User: How does a small protein grip a site where an exposed strand edge, needing backbone hydrogen bonds, runs beside a helix with mixed greasy and charged side chains? The target is a Bet v I/major latex protein domain-containing protein from the 50 kb inversion clade of legumes, possibly just one domain of it.

Target: MATSAIEKIEMDVPIKATPQQFYEVLCNKTHHISNVCPDIVKGIELHEGDWGTEGCIISWNYVFAGKTCISKQRIEDIDKENNKITFKVLGGDLLEDYKSFKFIMQTVPQREGSVVRWIVEYEKLNNNVPNPHSLFHLSVEVLKYVDAHLAPEDKK

Starting binder, 66 residues: MTYDEAKDELAERFADSEKGEPRYDGPDNLDAAFYRDPDDPNVYYYAVIRRDGDDAELEIYRITER

Folding the sequences together gives this model.
Amino acid sequence: MATSAIEKIEMDVPIKATPQQFYEVLCNKTHHISNVCPDIVKGIELHEGDWGTEGCIISWNYVFAGKTCISKQRIEDIDKENNKITFKVLGGDLLEDYKSFKFIMQTVPQREGSVVRWIVEYEKLNNNVPNPHSLFHLSVEVLKYVDAHLAPEDKK
Amino acid sequence: MTYDEAKDELAERFADSEKGEPRYDGPDNLDAAFYRDPDDPNVYYYAVIRRDGDDAELEIYRITER
Repeated sequence: MATSAIEKIEMDVPIKATPQQFYEVLCNKTHHISNVCPDIVKGIELHEGDWGTEGCIISWNYVFAGKTCISKQRIEDIDKENNKITFKVLGGDLLEDYKSFKFIMQTVPQREGSVVRWIVEYEKLNNNVPNPHSLFHLSVEVLKYVDAHLAPEDKK
Repeated sequence: MTYDEAKDELAERFADSEKGEPRYDGPDNLDAAFYRDPDDPNVYYYAVIRRDGDDAELEIYRITER
């Protein structure tokens, strides 16, 4: 009825891993991410379905702004041909400020290495809610730790 | 590079940009800010100075808003 403002913020993060290697972790081995960056991601739990399947429901326990938060998400729009996947937030700390929130990730080849195309789409609950730019710090950290895990040529 | 060198490089690179918002709450060992592209109102840069003692790395990510 009323037109909600869907806002979109997009960022490209260079990585050394191949698009397929990186996508495999985010899509099929999501639960391994807490082993890769345990100071940031404390755990990831499967609630419904199976890892790497359309419609499964997972939750992340993560550290943001010095406190432990939770994000319950449904996995959507798995597109293996384009290395694309969506994490739609169903509940948790983000929905205290946002009416809707989803993360969209796509890995794309580059001349050297790859790029993670990281997108958030969201609706704020009200005009006092800031844009979620601070979540990009958290996102960059997680993505870079995953990349370092997959491409150990650099010191880890 | 040193932390001071990273800060100087950042200041020079974005001398013509308005510093954006929001600042984020992160670990004390990170400095992060958003800078507006002077020519494209839909483009921001997310700049991070990552410190380890006196050593630092400057990371800059291009962000597009709809």

Advisor: The starting binder pairs its fourth strand with the target's backbone at Lys8 and Glu10, and lays its sheet against the helix bearing target His133, His137 and Glu141. All structures and outcomes here are computed, and no experiment supports them. Each candidate carries mutations in the binder and is compared with the reference, the best design so far.

User: What do R23F, T64V and E65Q do? Arg23 has no steady contact, Thr64 pairs with target Glu10, and Glu65 touches target Ile9 and His133.

Advisor: This candidate comes out far ahead in the prediction and becomes the reference. The pose shifts: Phe23 rests on target His137, Val64 keeps the backbone bond, and Gln65 hydrogen-bonds to target Tyr122, Asn131 and His133. Aromatic packing and an amide that both donates and accepts bonds may each help.

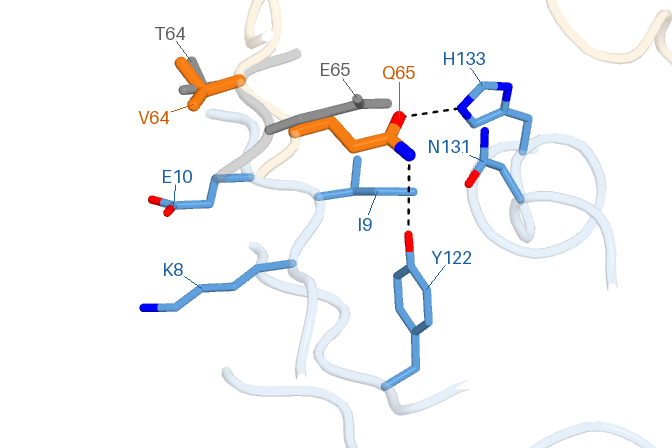
E65Q and T64V near target Ile9, Glu10, Tyr122 and His133, with old side chains gray, new ones orange and target residues blue. Here and below, any dashes link polar atoms that lie close in one sampled model; some don't hold up in repeat predictions, and the text doesn't count them.

User: And F34Y with V64S? Phe34 lies against target His133 and Phe136, while Val64 pairs with target Glu10.

Advisor: It ranks far worse, with no reliable binding pose. The added hydroxyl may be awkward to bury, and serine favors a strand less than valine does.

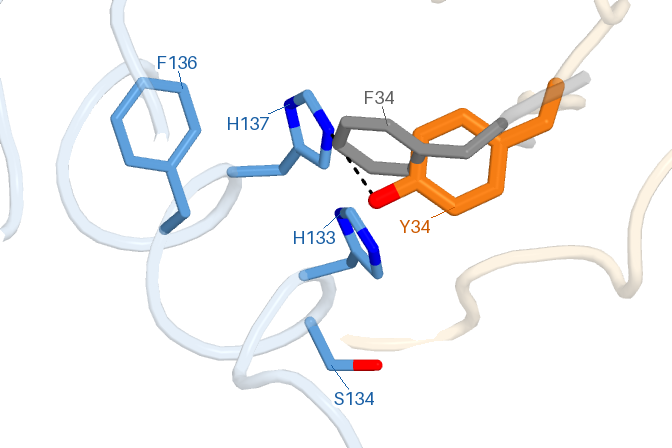
F34Y beside target His133, Ser134, Phe136 and His137.

User: What about Y24H, A32G and V48G? Tyr24 touches target Phe64 and Ala65; Ala32 and Val48 touch target His137.

Advisor: The predicted effect is strongly negative, and the binder's placement becomes uncertain. Two glycines remove packing surface and probably loosen the sheet.

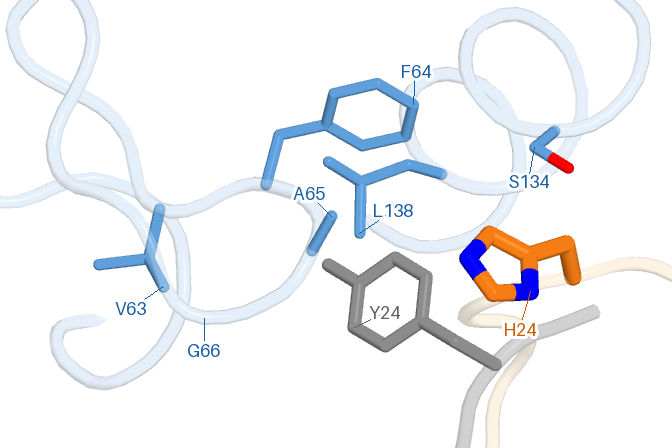
Y24H near target Phe64, Ala65 and Leu138.

User: Take F34H, Y46I and Q65K. Phe34 covers target His133 and Phe136, Tyr46 meets target Met11, His137 and Val140, and Gln65 bonds to target Tyr122, Asn131 and His133.

Advisor: The candidate is far inferior by the score and has no dependable pose. Lysine cannot accept hydrogen bonds as glutamine does, and histidine makes a greasy contact more polar, but the causes cannot be separated.

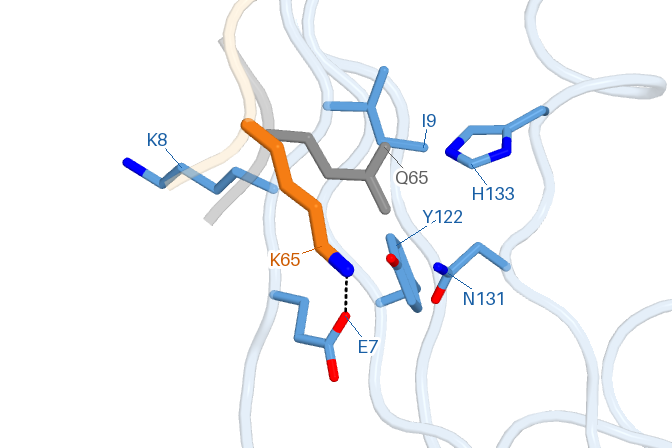
Q65K among target Glu7, Tyr122, Asn131 and His133.

User: How do R50L, Q65M and R66K fare? Arg50 forms a salt bridge with target Glu141, Gln65 has those same bonds, and Arg66 pairs with target Lys8's backbone.

Advisor: Binding is predicted to be much weaker, with no clear docking. Leucine cannot form the salt bridge and methionine lacks the amide, so lost polar pairing is a plausible cause.

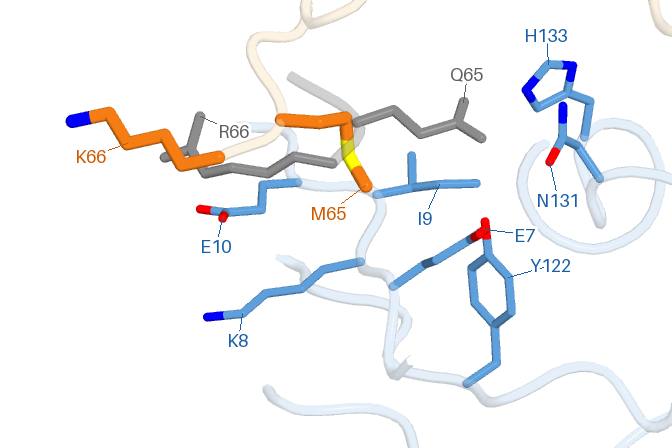
Q65M and R66K laid onto the earlier design's pose, near target Lys8, Tyr122 and His133.

User: What happens with Y44T and I63L? Tyr44 touches target His133, and Ile63 touches target Met11.

Advisor: The pair ranks better and is carried forward. In a shifted pose, Thr44 still meets target His133, while Leu63 reaches target Ile9, Met11, His133 and Phe136. Leucine branches farther from the backbone, which may suit the groove between strand and helix, and the smaller threonine may make room.

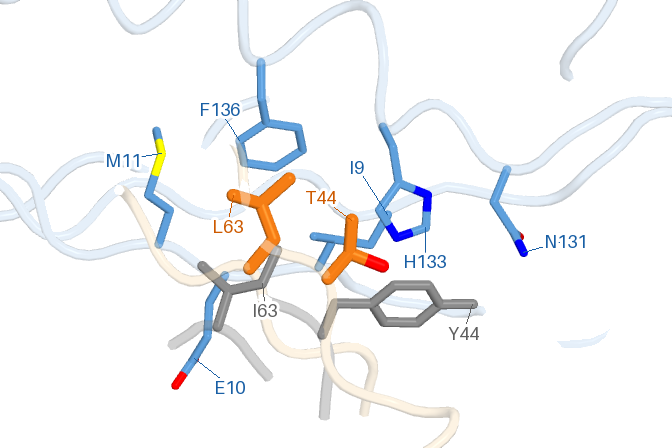
I63L and Y44T by target Ile9, Met11, His133 and Phe136.

User: Consider P22Q, R36D and Y46L. Pro22 and Arg36 lack steady contacts; Tyr46 hydrogen-bonds to target His137 and presses on it and target Val140.

Advisor: The predicted effect is positive, making this the reference. Leu46 stays against target His137 without the hydrogen bond, while Gln22 and Asp36 remain off the interface. Binder Glu21 gains a bond to target Ser134, and binder Ala32 regains target His137. A smaller residue at 46, or a strand freed of proline, may let the sheet settle.

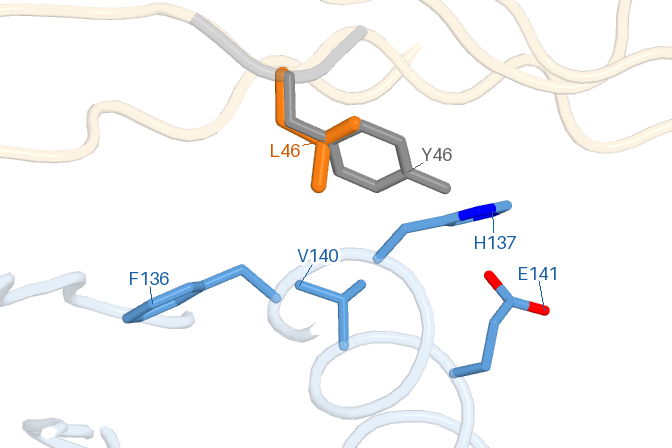
Y46L beside target Phe136, His137 and Val140.

User: What of K7R, E12R and D28G? None of the old residues steadily touches the target.

Advisor: This candidate comes out behind in the prediction. The new residues make no steady contact either, yet binder Glu21, Phe23 and Tyr61 lose target Ser134, His137 and Pro14, respectively. The contacts don't explain this distant effect.

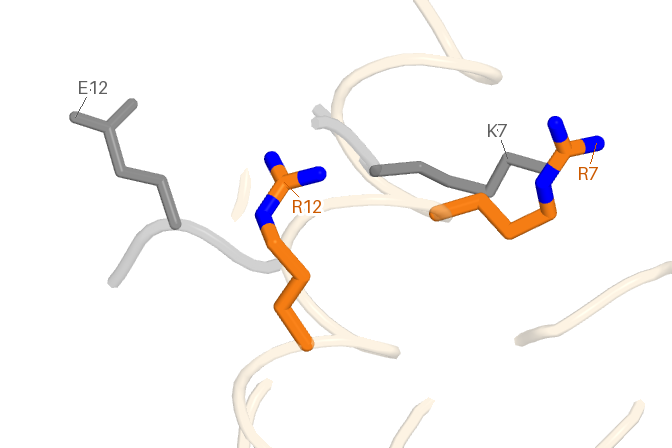
K7R and E12R, with no target residue close enough to draw.

User: And F23Y, Y61V and L63A? Phe23 rests on target His137, Tyr61 covers target Met11, Val13, Pro14 and Val140, and Leu63 fills the groove.

Advisor: It ranks much worse, and no trustworthy pose emerges. Shrinking both 61 and 63 probably leaves the target's nonpolar patch poorly covered.

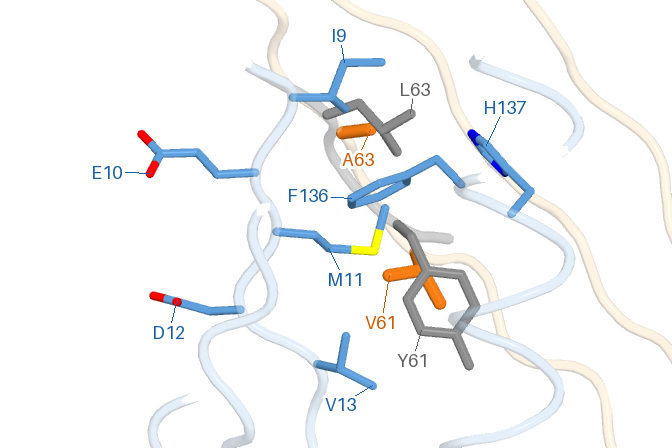
Y61V and L63A facing target Ile9, Met11, Val13 and Phe136.

User: How about L46M, E59L and Q65E? Leu46 touches target His137, Glu59 grazes target Lys144, and Gln65 now bonds to target Glu7 and Tyr122.

Advisor: By the score it is greatly inferior. Met46 keeps target His137, Leu59 has no steady partner, and Glu65 bonds to target Asn131 and His133 instead. Binder Glu21 and Phe34 lose target Ser134, Phe23 loses target His137, and Arg66 sits near the like charge of target Lys8. A carboxylate may be unwelcome beside target Glu7, though that change is not isolated.

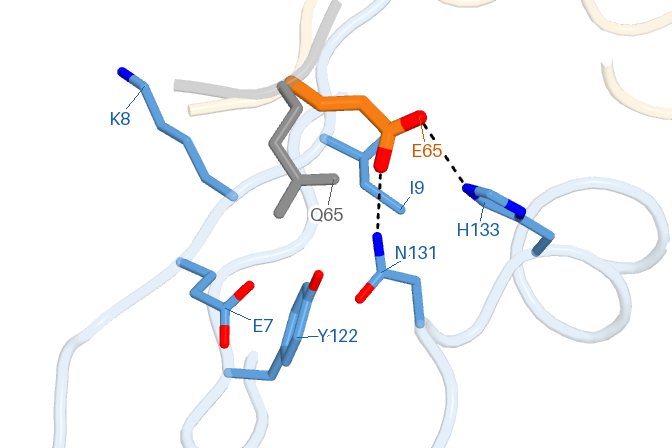
Q65E among target Glu7, Tyr122, Asn131 and His133.

User: What follows from E59S, L63N and V64A? Glu59 brushes target Lys144, Leu63 occupies the groove, and Val64 pairs with target Glu10.

Advisor: Much weaker binding is predicted, with the pose unresolved. Asparagine puts a polar group into greasy surroundings, and alanine may weaken the pairing strand.

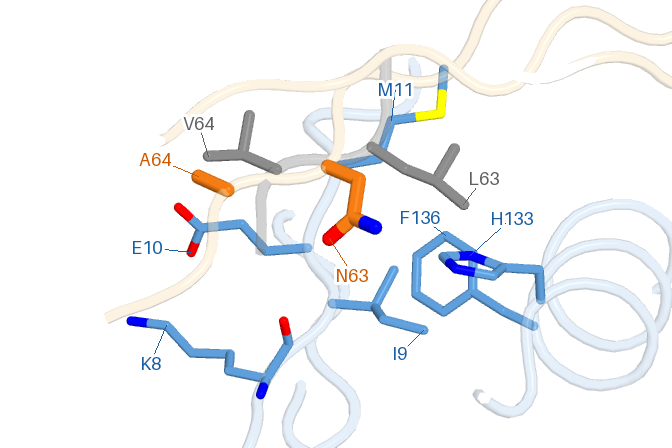
L63N and V64A by target Ile9, Glu10, Met11 and Phe136.

User: Take T44Y, I60V and V64P. Thr44 touches target His133, Ile60 has no steady partner, and Val64 bonds to target Glu10's backbone.

Advisor: The candidate falls far behind in the prediction and finds no convincing pose. Proline has no backbone NH to donate and distorts strands, so it is the likeliest culprit.

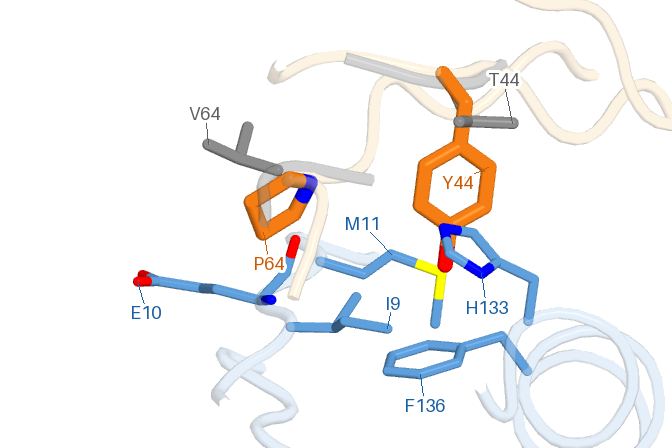
V64P and T44Y laid onto the earlier design's pose, near target Glu10 and His133.

User: What about R50M, Y61M and R62F? Arg50 meets target Glu141 and Lys144, Tyr61 covers the patch around target Val13, and Arg62 skims target Glu10, Met11 and Asp12.

Advisor: The predicted effect is sharply negative, leaving the complex ill-defined. Losing a broad ring may matter, as may removing positive charges near the target's acidic residues.

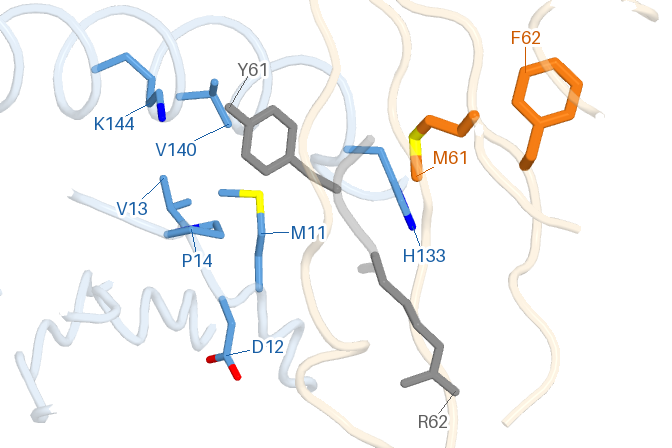
Y61M and R62F laid onto the earlier design's pose, near target Met11, Asp12, Val13 and Val140.

User: And Y61K, L63M and R66D? Tyr61 and Leu63 flank target Met11; Arg66 pairs with target Lys8 and forms a salt bridge with target Glu10.

Advisor: This ranks far worse, without a credible pose. Lysine brings charge to a nonpolar patch, and aspartate would likely repel target Glu10.

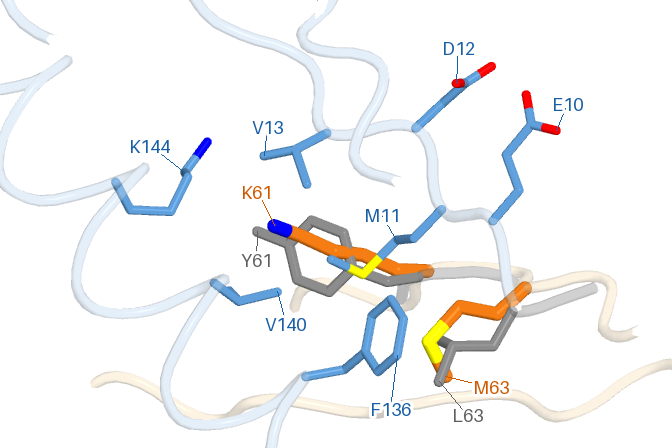
Y61K and L63M facing target Met11, Val13, Phe136 and Val140.

User: How do P27S, D28G and D31T fare? Pro27 and Asp28 sit in a loop without steady contacts, and Asp31 just grazes target His137.

Advisor: The candidate is superior by the score and becomes the reference. None of the new residues steadily touches the target, so contacts don't explain the gain. A more relaxed loop or threonine's preference for strands might contribute.

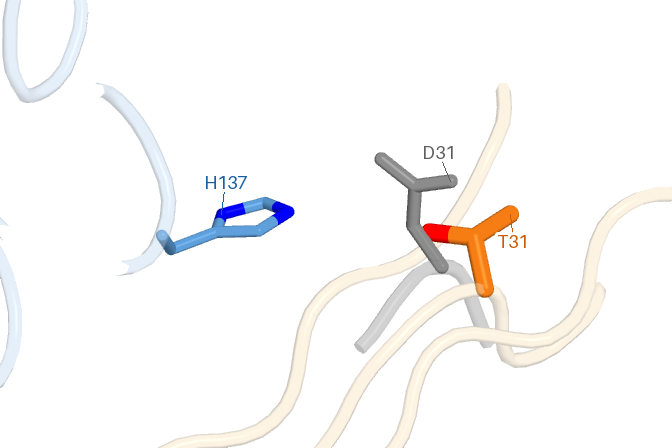
D31T near target His137.

User: Consider A32L, E59F and R66K. Ala32 lies against target His137, Glu59 brushes target Lys144, and Arg66 pairs with target Lys8.

Advisor: It is predicted to bind far more weakly, and its position is uncertain. Leucine may be too bulky for alanine's space. Lysine could keep the backbone bond, but its effect is never seen alone.

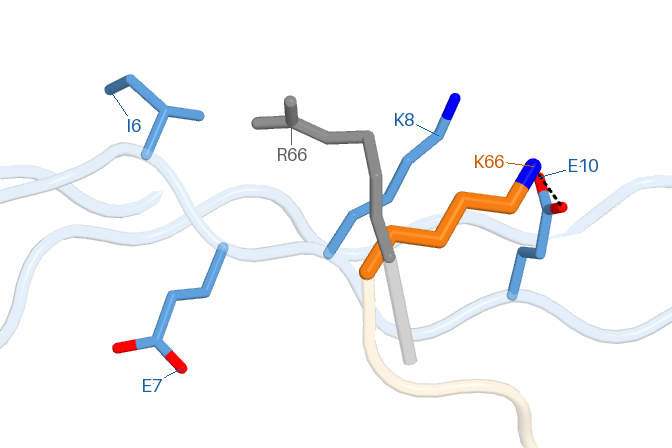
R66K near target Glu7, Lys8 and Glu10.

User: What do K7R and E12R do by themselves? Lys7 and Glu12 sit in the binder's helix, without steady target contacts.

Advisor: The candidate ranks about level, so the reference stays. Neither arginine engages the target. Their earlier setback came with D28G, but this reference already carries Gly28, so the effect seems to depend on the surrounding sequence.

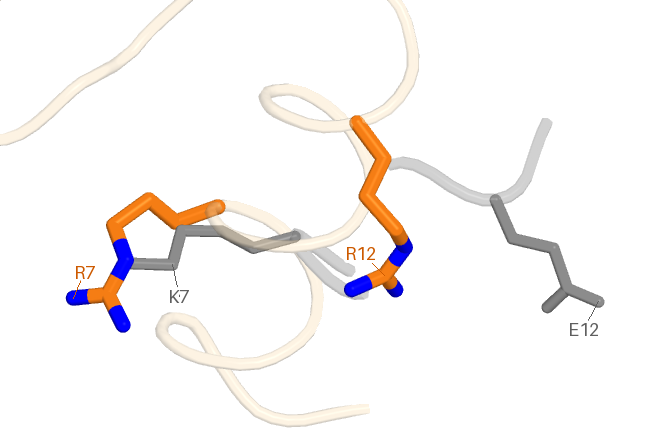
K7R and E12R, with no target residue within drawing range.

User: What of F23Y, F34S and T44H? Phe23 touches target His137, Phe34 spans target His133, Ser134 and His137, and Thr44 touches target His133.

Advisor: The predicted effect is negative. Tyr23 adds a bond to target Ser134's backbone and His44 keeps target His133, but Ser34 hardly reaches that histidine. Binder Glu21 loses target Ser134, Leu63 loses target Ile9, and Leu46 trades target Val140 for Phe136. Losing the ring at 34 probably outweighs the new bond.

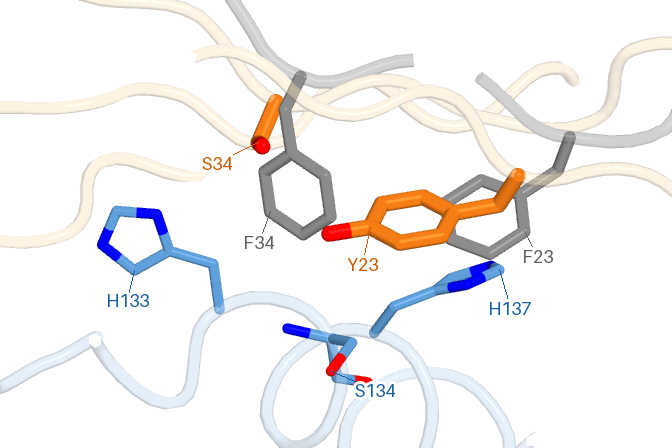
F23Y and F34S beside target His133, Ser134 and His137.

User: And F34Y, L46Y and V64I? Phe34 spans that same stretch of helix, Leu46 touches target His137 and Val140, and Val64 pairs with target Glu10.

Advisor: It comes out far behind in the prediction, with no settled pose. Earlier references accommodate Tyr46, and isoleucine suits strands, so suspicion falls on Tyr34, shared with another large setback. Crowding between the two tyrosines is also possible.

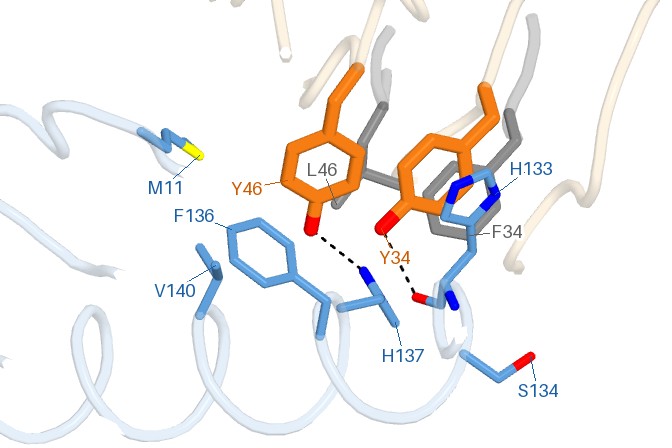
L46Y and F34Y facing target His133, Phe136, His137 and Val140.

User: Which design is best overall, and what does this target want?

Advisor: The best carries R23F, T64V, E65Q, Y44T, I63L, P22Q, R36D, Y46L, P27S, D28G and D31T. It ranks far better than the start and has a confidently predicted interface.

Final binder: MTYDEAKDELAERFADSEKGEQFYDGSGNLTAAFYDDPDDPNVTYLAVIRRDGDDAELEIYRLVQR

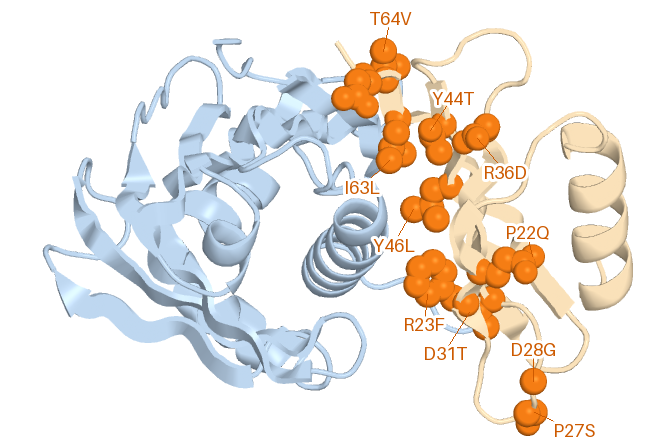
The whole final complex, with the target pale blue, the binder pale orange and side chains that differ from the start as orange spheres.

The predictions favor an edge strand whose backbone pairs with target Glu10 and Lys8 through binder positions 64 and 66, with a strand-friendly residue such as valine at 64. Beside it, they favor a broad ring at binder 61 over target Met11, Val13 and Val140, and leucine at 63 among target Ile9, Met11, His133 and Phe136.

Along the target's helix, they favor phenylalanines at binder 23 and 34, with smaller Ala32, Thr44 and Leu46 fitting around target His133 and His137. Polar partners line the rim: binder Gln65 for target Glu7 and Tyr122, binder Arg50 for target Glu141, and binder Glu21 for target Ser134.

Because the mutations come in groups, the cautions are inferences. The predictions argue against proline at binder 64, glycines in the contacting sheet, small or strongly polar replacements at 34, 61 and 63, a hydroxyl added at 34, charge at 65, and removing the positive charge at 50.